# An antibody Fv against flagellar protein FlgN

Target, FlgN from Lachnospiraceae: MNEELLLEILKQYRKQYNHVNEISRITRELETALQRNDTVSVQLLLGMRGEEMAEADGCRKNIRILSENVQEEDRERMERLLCAEPEVIRMEEGLTRQESSFLNQISDMHQKIKGILKAVVEVDKVLSKRLAGEKSYYVS

Starting Fv, with heavy (HC) and light (LC) chains each numbered sequentially: VH: QVQLVQSGAEVKKPGASVKVSCKAFGYTFIGFYMHWVRQAPGQGLEWVGWIKTRSGDTNYAQKFQGRVTMTRDTSISTAYMELSRLRSDDTAVYYCARESSETLNGLIWGQGTMVTVSS VL: DIQMTQSPSSVSASVGDRVTIACRASESVIFSLNWYQQRPGKAPQLLIYADEDLESGVPSRFSGSGSGTDFTLTINSLQPEDFATYYCQQHRSIPLTFGGGTKLEIK

This is the structural model for those sequences.
Amino acid sequence: MNEELLLEILKQYRKQYNHVNEISRITRELETALQRNDTVSVQLLLGMRGEEMAEADGCRKNIRILSENVQEEDRERMERLLCAEPEVIRMEEGLTRQESSFLNQISDMHQKIKGILKAVVEVDKVLSKRLAGEKSYYVS
Amino acid sequence: QVQLVQSGAEVKKPGASVKVSCKAFGYTFIGFYMHWVRQAPGQGLEWVGWIKTRSGDTNYAQKFQGRVTMTRDTSISTAYMELSRLRSDDTAVYYCARESSETLNGLIWGQGTMVTVSS
Amino acid sequence: DIQMTQSPSSVSASVGDRVTIACRASESVIFSLNWYQQRPGKAPQLLIYADEDLESGVPSRFSGSGSGTDFTLTINSLQPEDFATYYCQQHRSIPLTFGGGTKLEIK
Repeated sequence: MNEELLLEILKQYRKQYNHVNEISRITRELETALQRNDTVSVQLLLGMRGEEMAEADGCRKNIRILSENVQEEDRERMERLLCAEPEVIRMEEGLTRQESSFLNQISDMHQKIKGILKAVVEVDKVLSKRLAGEKSYYVS
Repeated sequence: QVQLVQSGAEVKKPGASVKVSCKAFGYTFIGFYMHWVRQAPGQGLEWVGWIKTRSGDTNYAQKFQGRVTMTRDTSISTAYMELSRLRSDDTAVYYCARESSETLNGLIWGQGTMVTVSS
Repeated sequence: DIQMTQSPSSVSASVGDRVTIACRASESVIFSLNWYQQRPGKAPQLLIYADEDLESGVPSRFSGSGSGTDFTLTINSLQPEDFATYYCQQHRSIPLTFGGGTKLEIK
């Protein structure tokens, strides 16, 4: 396992977490704007959220690239340990203390990101119904 | 609730040894690092070393090499630090502190044990 | 060994003030910097881990930030219970090292 590689992966997870938090914040603002029929704000917020989604996806792609840049001998361990549960990481023999620290922080970020995105998806299901079939402002 | 309870204050003469205990409560003792940190009166914090509770492997700060021994007894969830050939500048509060994945390498501290070394 | 330099060594402030404490590492300790609060006669308590993450139960008036070698702890709107000594600590490499501490005193 390469300590500097894990550090670079952790940097990407931290960036992704920040963008995902922004996606969540914007999604709550979008819900409010839609409830008020503020179509100007809705359009602006959809654009802003799309930008944050693109940045988060960029982080995800970078993580994939970095995780594939391992020595062949470490590939199986990387696949097993990246985003693993804390107990799995703690039980793994042959990790340095710093490797374990970075892997635990990566796992923590991954779980936080998953939780936020799950909540966003639930809100977005409601918003998508409203956006898709809500109405036209050309009502007489 | 995680709690670390340390043995009571000690008064020692120069050249003696002291052994401080640290009993863990509220978590699974095995698999976590236990650190020892000291603080001389009115001074800052100084890392002494750590012990892996599962294996018993240790790592000591250079200035304590040869004078400190850290052990643990997993059957009673207790870590120990023994410091030998005491001198007056070893007078300090000695803390045990747990480090684990759950705290993301943050330290959860015991109450401290005052060790006074005087003639 | 990674040297941790903390400034100021002491600061006098009033309830309601904003205080900033600096910590500098001799080499990068990114994602491996903790902050502790130590009240007189008590053990240190964790405030901030991983440079900027707030420990559970710590009031939101505390915040941390950093750039790998330069870190700050900020306390907004000081409360009477915040008068204590604050330590930064790196866990990037052994030996674990602490800053010299910053004593926050009531004006």

All structures here are computer models, and all effects on binding are predicted from them rather than measured.

## The light chain's first and third loops

Q: How is binding affected by F to S at LC position 31?

A: Very negatively, the prediction says. LC F31 rests against target L7, L10, K11 and R14, and its backbone hydrogen-bonds to target Q105. With serine, the Fv cannot be placed reliably on the target. A small polar group probably cannot cover this patch of leucines and long side-chain stems.

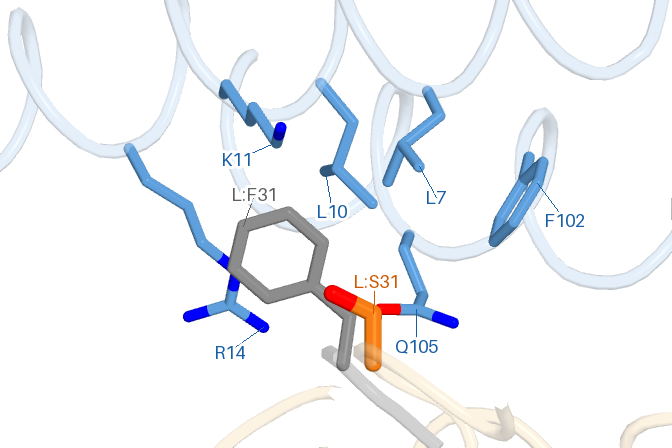
F (gray) to S (orange) at LC position 31, with target L7, L10, K11, R14 and Q105 in blue. Dashes in these pictures mark polar contacts in a single prediction; the text goes by what most predictions agree on, which may be fewer bonds.

Q: Is F to Y at LC position 31 predicted to weaken binding?

A: No, comparable binding is predicted. Tyrosine keeps phenylalanine's contacts, although HC Y33 comes away from target R97. Together, these rounds suggest that the ring matters and the hydroxyl adds little. The starting design remains the running best.

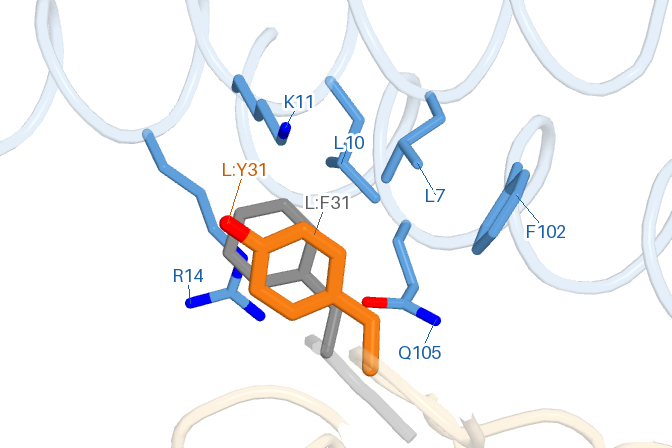
F to Y at LC position 31, beside target L7, L10, K11 and R14.

Q: Can anyone tell me whether I to D at LC position 94 loses or gains predicted affinity?

A: It gains predicted affinity. Isoleucine has no lasting partner on the target, whereas aspartate forms a salt bridge with target R97. Pairing these opposite charges likely explains the gain, and LC D94 joins the running best.

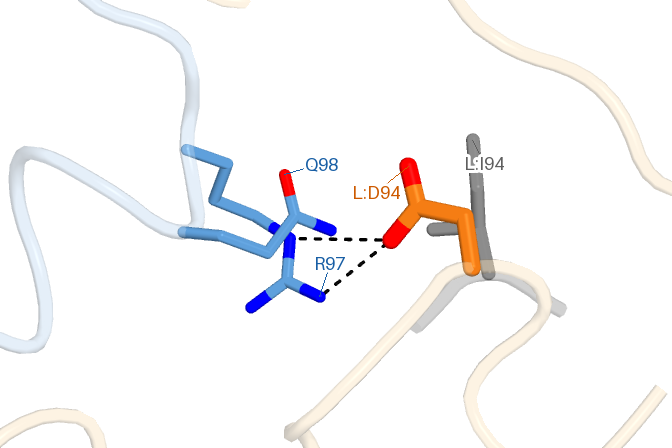
I to D at LC position 94, with target R97 and Q98.

## Around the target helix bearing R97 and Q105

Q: If we changed Y to N at HC position 33, would modelled binding suffer?

A: Yes, predicted binding would suffer. HC Y33 lies against target R97, while the shorter asparagine makes no stable contact. The salt bridges from HC E99 to target R97 and HC R54 to target E93 also go, as does the contact of HC L104 with target D108. The ring may help seat its neighbours.

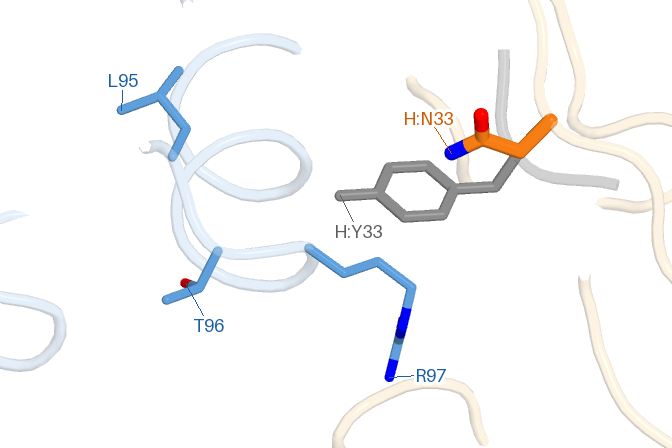
Y to N at HC position 33, near target L95, T96 and R97.

Q: Does S to D at LC position 32 favour computed binding or disfavour it?

A: Neither, in the model. Serine only grazes target F102 and Q105. Aspartate hydrogen-bonds to target Q98 and Q105, and LC H91 gains a hydrogen bond to target R97. However, HC N105 leaves target S101 and HC L104 leaves target Q105, so gains and losses may cancel. Serine stays.

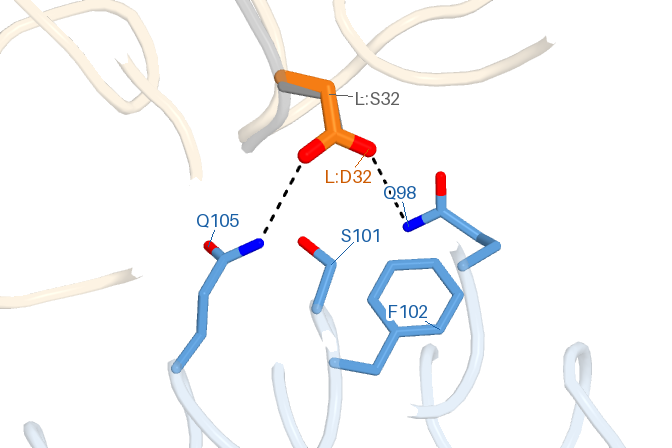
S to D at LC position 32, among target Q98, S101, F102 and Q105.

Q: How does L to G at HC position 104 affect binding?

A: Positively, by prediction. Leucine presses against target Q105 and D108, while glycine has no consistent contact, so no new interaction explains the gain. Perhaps a bulky hydrocarbon suits that polar surface poorly, or glycine lets the loop relax. HC G104 is carried forward.

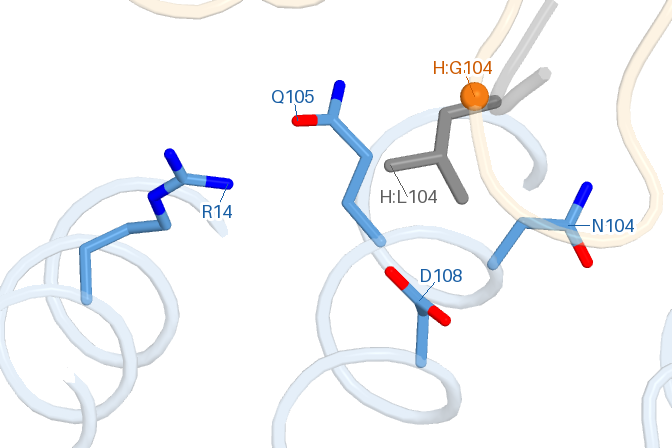
L to G at HC position 104, with target N104, Q105 and D108.

## The flanks, at target E3 and R90 to E93

Q: Is the variant with S to R at LC position 93 expected to bind less well than the running best?

A: No, similar binding is expected. Serine only brushes target R97 and Q98, while arginine forms a salt bridge with target E3. That glutamate already pairs with LC R92 in the starting design, so another positive charge may add little. The change is not kept.

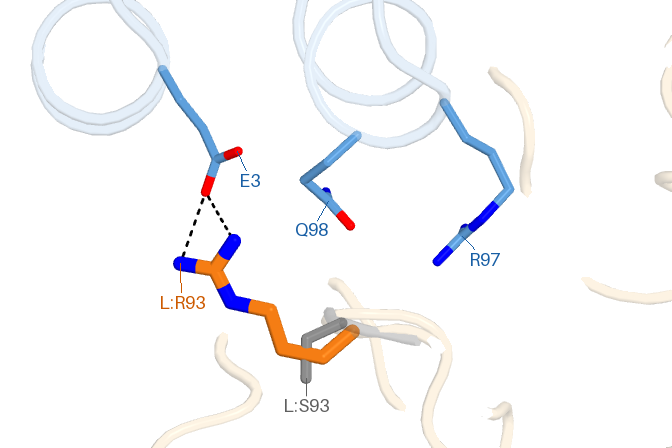
S to R at LC position 93, with target E3, R97 and Q98.

Q: Could you tell me whether computed affinity rises or falls with F to W at HC position 32?

A: Neither is predicted. Both rings lie against target R90, and the larger one finds no extra partner. Phenylalanine apparently offers enough flat surface for this arginine, and it stays.

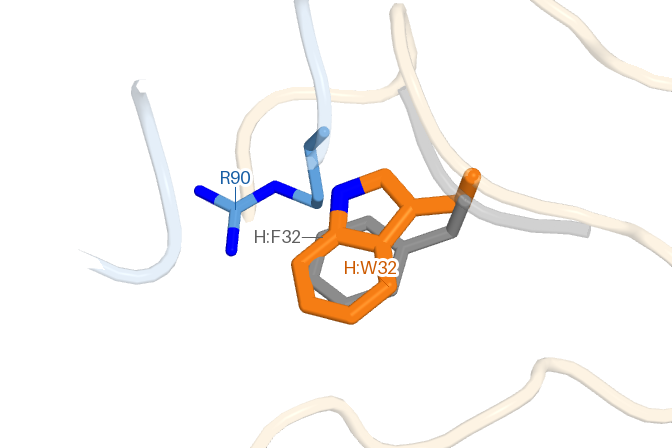
F to W at HC position 32, beside target R90.

Q: If we changed R to Q at HC position 54, would modelled binding suffer?

A: No, it is predicted to hold steady. Glutamine keeps arginine's contact with target M91 but gives up the salt bridge to target E93. Elsewhere, HC E99 loses its packing against target R97, while HC K52 gains a hydrogen bond to the backbone of target R90, which may compensate. The running best keeps arginine.

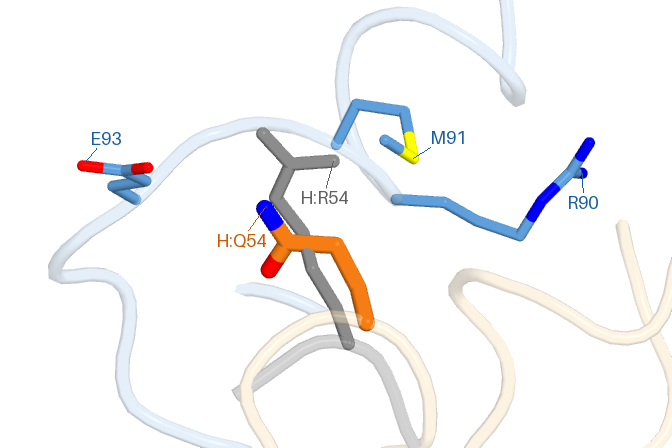
R to Q at HC position 54, near target R90, M91 and E93.

## The centre at target R97 and its surrounding rim

Q: Is predicted binding favoured or disfavoured by H to M at LC position 91?

A: Favoured, according to the model. Both residues hydrogen-bond to target R97 through their backbone, so the visible differences lie elsewhere. HC S101 gains a hydrogen bond to target R90, the backbone of HC G104 gains one to target S101, and HC N105 switches from target S101 to Q105. Flexible, nonpolar methionine may let the third HC loop settle better. LC M91 enters the running best.

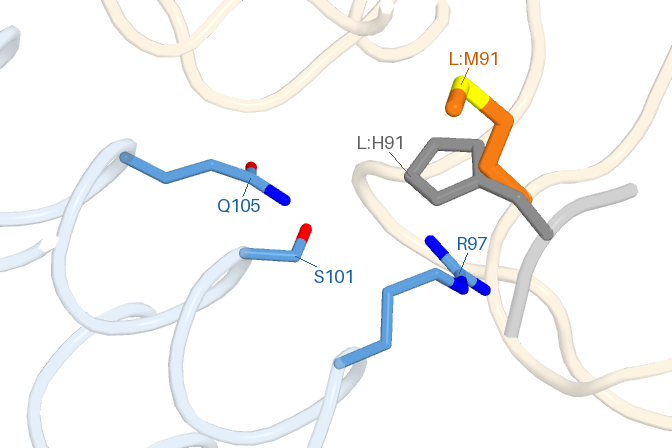
H to M at LC position 91, with target R97, S101 and Q105.

Q: How is binding affected by G to S at HC position 31?

A: Negatively, by prediction. Glycine hardly meets target R90 and M91, whereas serine contacts R90 and hydrogen-bonds to target E87. HC T103 also picks up target S101 and Q105. But HC R54 loses its hydrogen bond to the backbone of target M91, along with its packing and salt bridge at target E93. The added side chain may shift the loops at a cost the new contacts cannot repay.

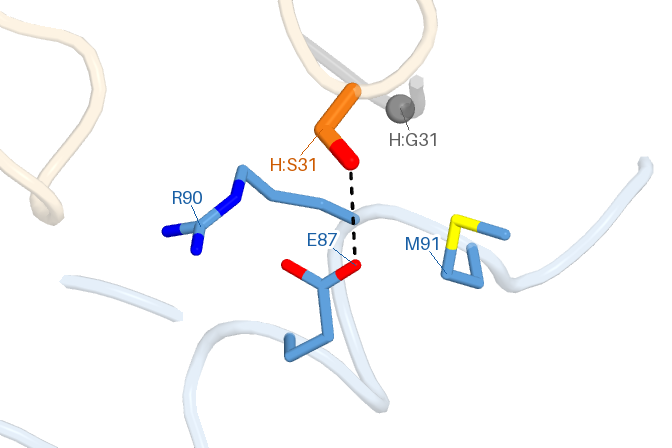
G to S at HC position 31, near target E87, R90 and M91.

Q: Is Y to W at HC position 33 expected to weaken binding?

A: Yes, binding is predicted to be much weaker. In the running best, tyrosine both lies against target R97 and hydrogen-bonds to its backbone. Tryptophan keeps only the packing. HC E99 also loses its salt bridge to target R97, HC S101 its hydrogen bond to target R90, and HC R54 its packing against target E93. The bulkier ring probably disturbs a closely fitted network.

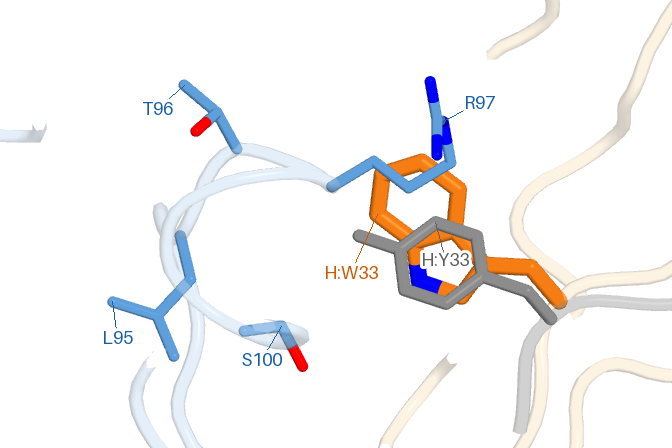
Y to W at HC position 33, among target L95, T96, R97 and S100.

Q: Who can tell me whether Y to R at LC position 49 loses or gains computed affinity?

A: It loses predicted affinity. This framework tyrosine hydrogen-bonds to target K112, while arginine finds no regular partner, possibly because like charges repel. HC G104 and N105 also lose their hydrogen bonds to the target, and HC I30 leaves target M91.

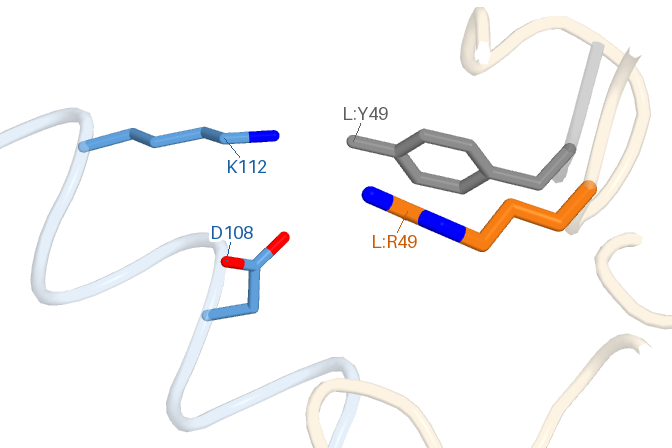
Y to R at LC position 49, with target D108 and K112.

Q: Would predicted binding suffer if we changed F to Y at HC position 32?

A: No, computed binding stays about level. Tyrosine keeps the contact with target R90 and adds a hydrogen bond to it, which may merely replace one with water. Phenylalanine is retained.

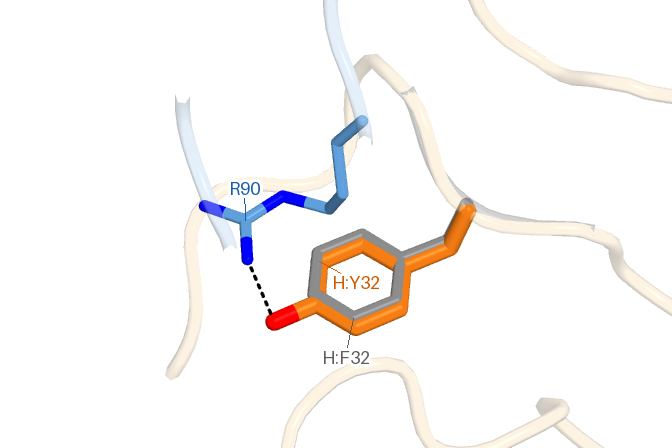
F to Y at HC position 32, beside target R90.

Q: Does Y to T at HC position 33 favour modelled binding or disfavour it?

A: It strongly disfavours predicted binding. Threonine keeps neither tyrosine's packing against target R97 nor the bond to its backbone. HC W50 also leaves that arginine, and HC S101 and N105 lose their hydrogen bonds, although HC K52 gains one to the backbone of target L95. Since asparagine and tryptophan also fall short, the site seems to need tyrosine's particular shape and hydroxyl.

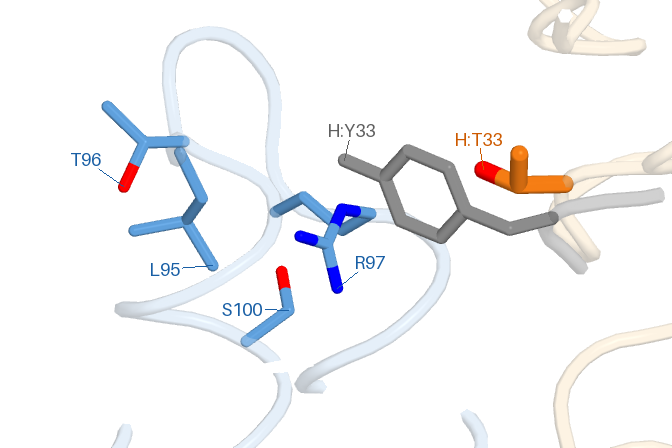
Y to T at HC position 33, near target L95, T96, R97 and S100.

## The whole interface

The best design in this series is: VH: QVQLVQSGAEVKKPGASVKVSCKAFGYTFIGFYMHWVRQAPGQGLEWVGWIKTRSGDTNYAQKFQGRVTMTRDTSISTAYMELSRLRSDDTAVYYCARESSETGNGLIWGQGTMVTVSS VL: DIQMTQSPSSVSASVGDRVTIACRASESVIFSLNWYQQRPGKAPQLLIYADEDLESGVPSRFSGSGSGTDFTLTINSLQPEDFATYYCQQMRSDPLTFGGGTKLEIK

It combines I to D at LC position 94, L to G at HC position 104 and H to M at LC position 91. Its interface is modelled with confidence, and it is predicted to bind far better than the start.

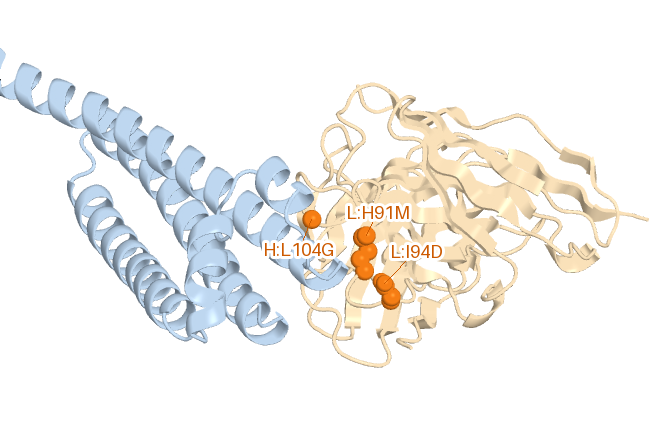
The whole complex, with FlgN in pale blue, the Fv in pale orange and the side chains that differ from the start as orange spheres.

The predictions favour a binder that surrounds target R97, with tyrosine at HC 33, the ring of HC W50 alongside, and acidic side chains at HC 99 and LC 94. They also favour phenylalanine or tyrosine at LC 31, covering target L7, L10, K11 and R14.

Around these anchors, they prefer glycine at HC 31 and 104, methionine at LC 91, and tyrosine at LC 49 opposite target K112. Phenylalanine, tyrosine and tryptophan serve about equally at HC 32, against target R90.

They argue against shrinking or enlarging HC Y33, removing the ring at LC 31, or putting arginine at LC 49. An added hydrogen bond or salt bridge does not always improve predicted binding, so each should be weighed against the contacts it displaces.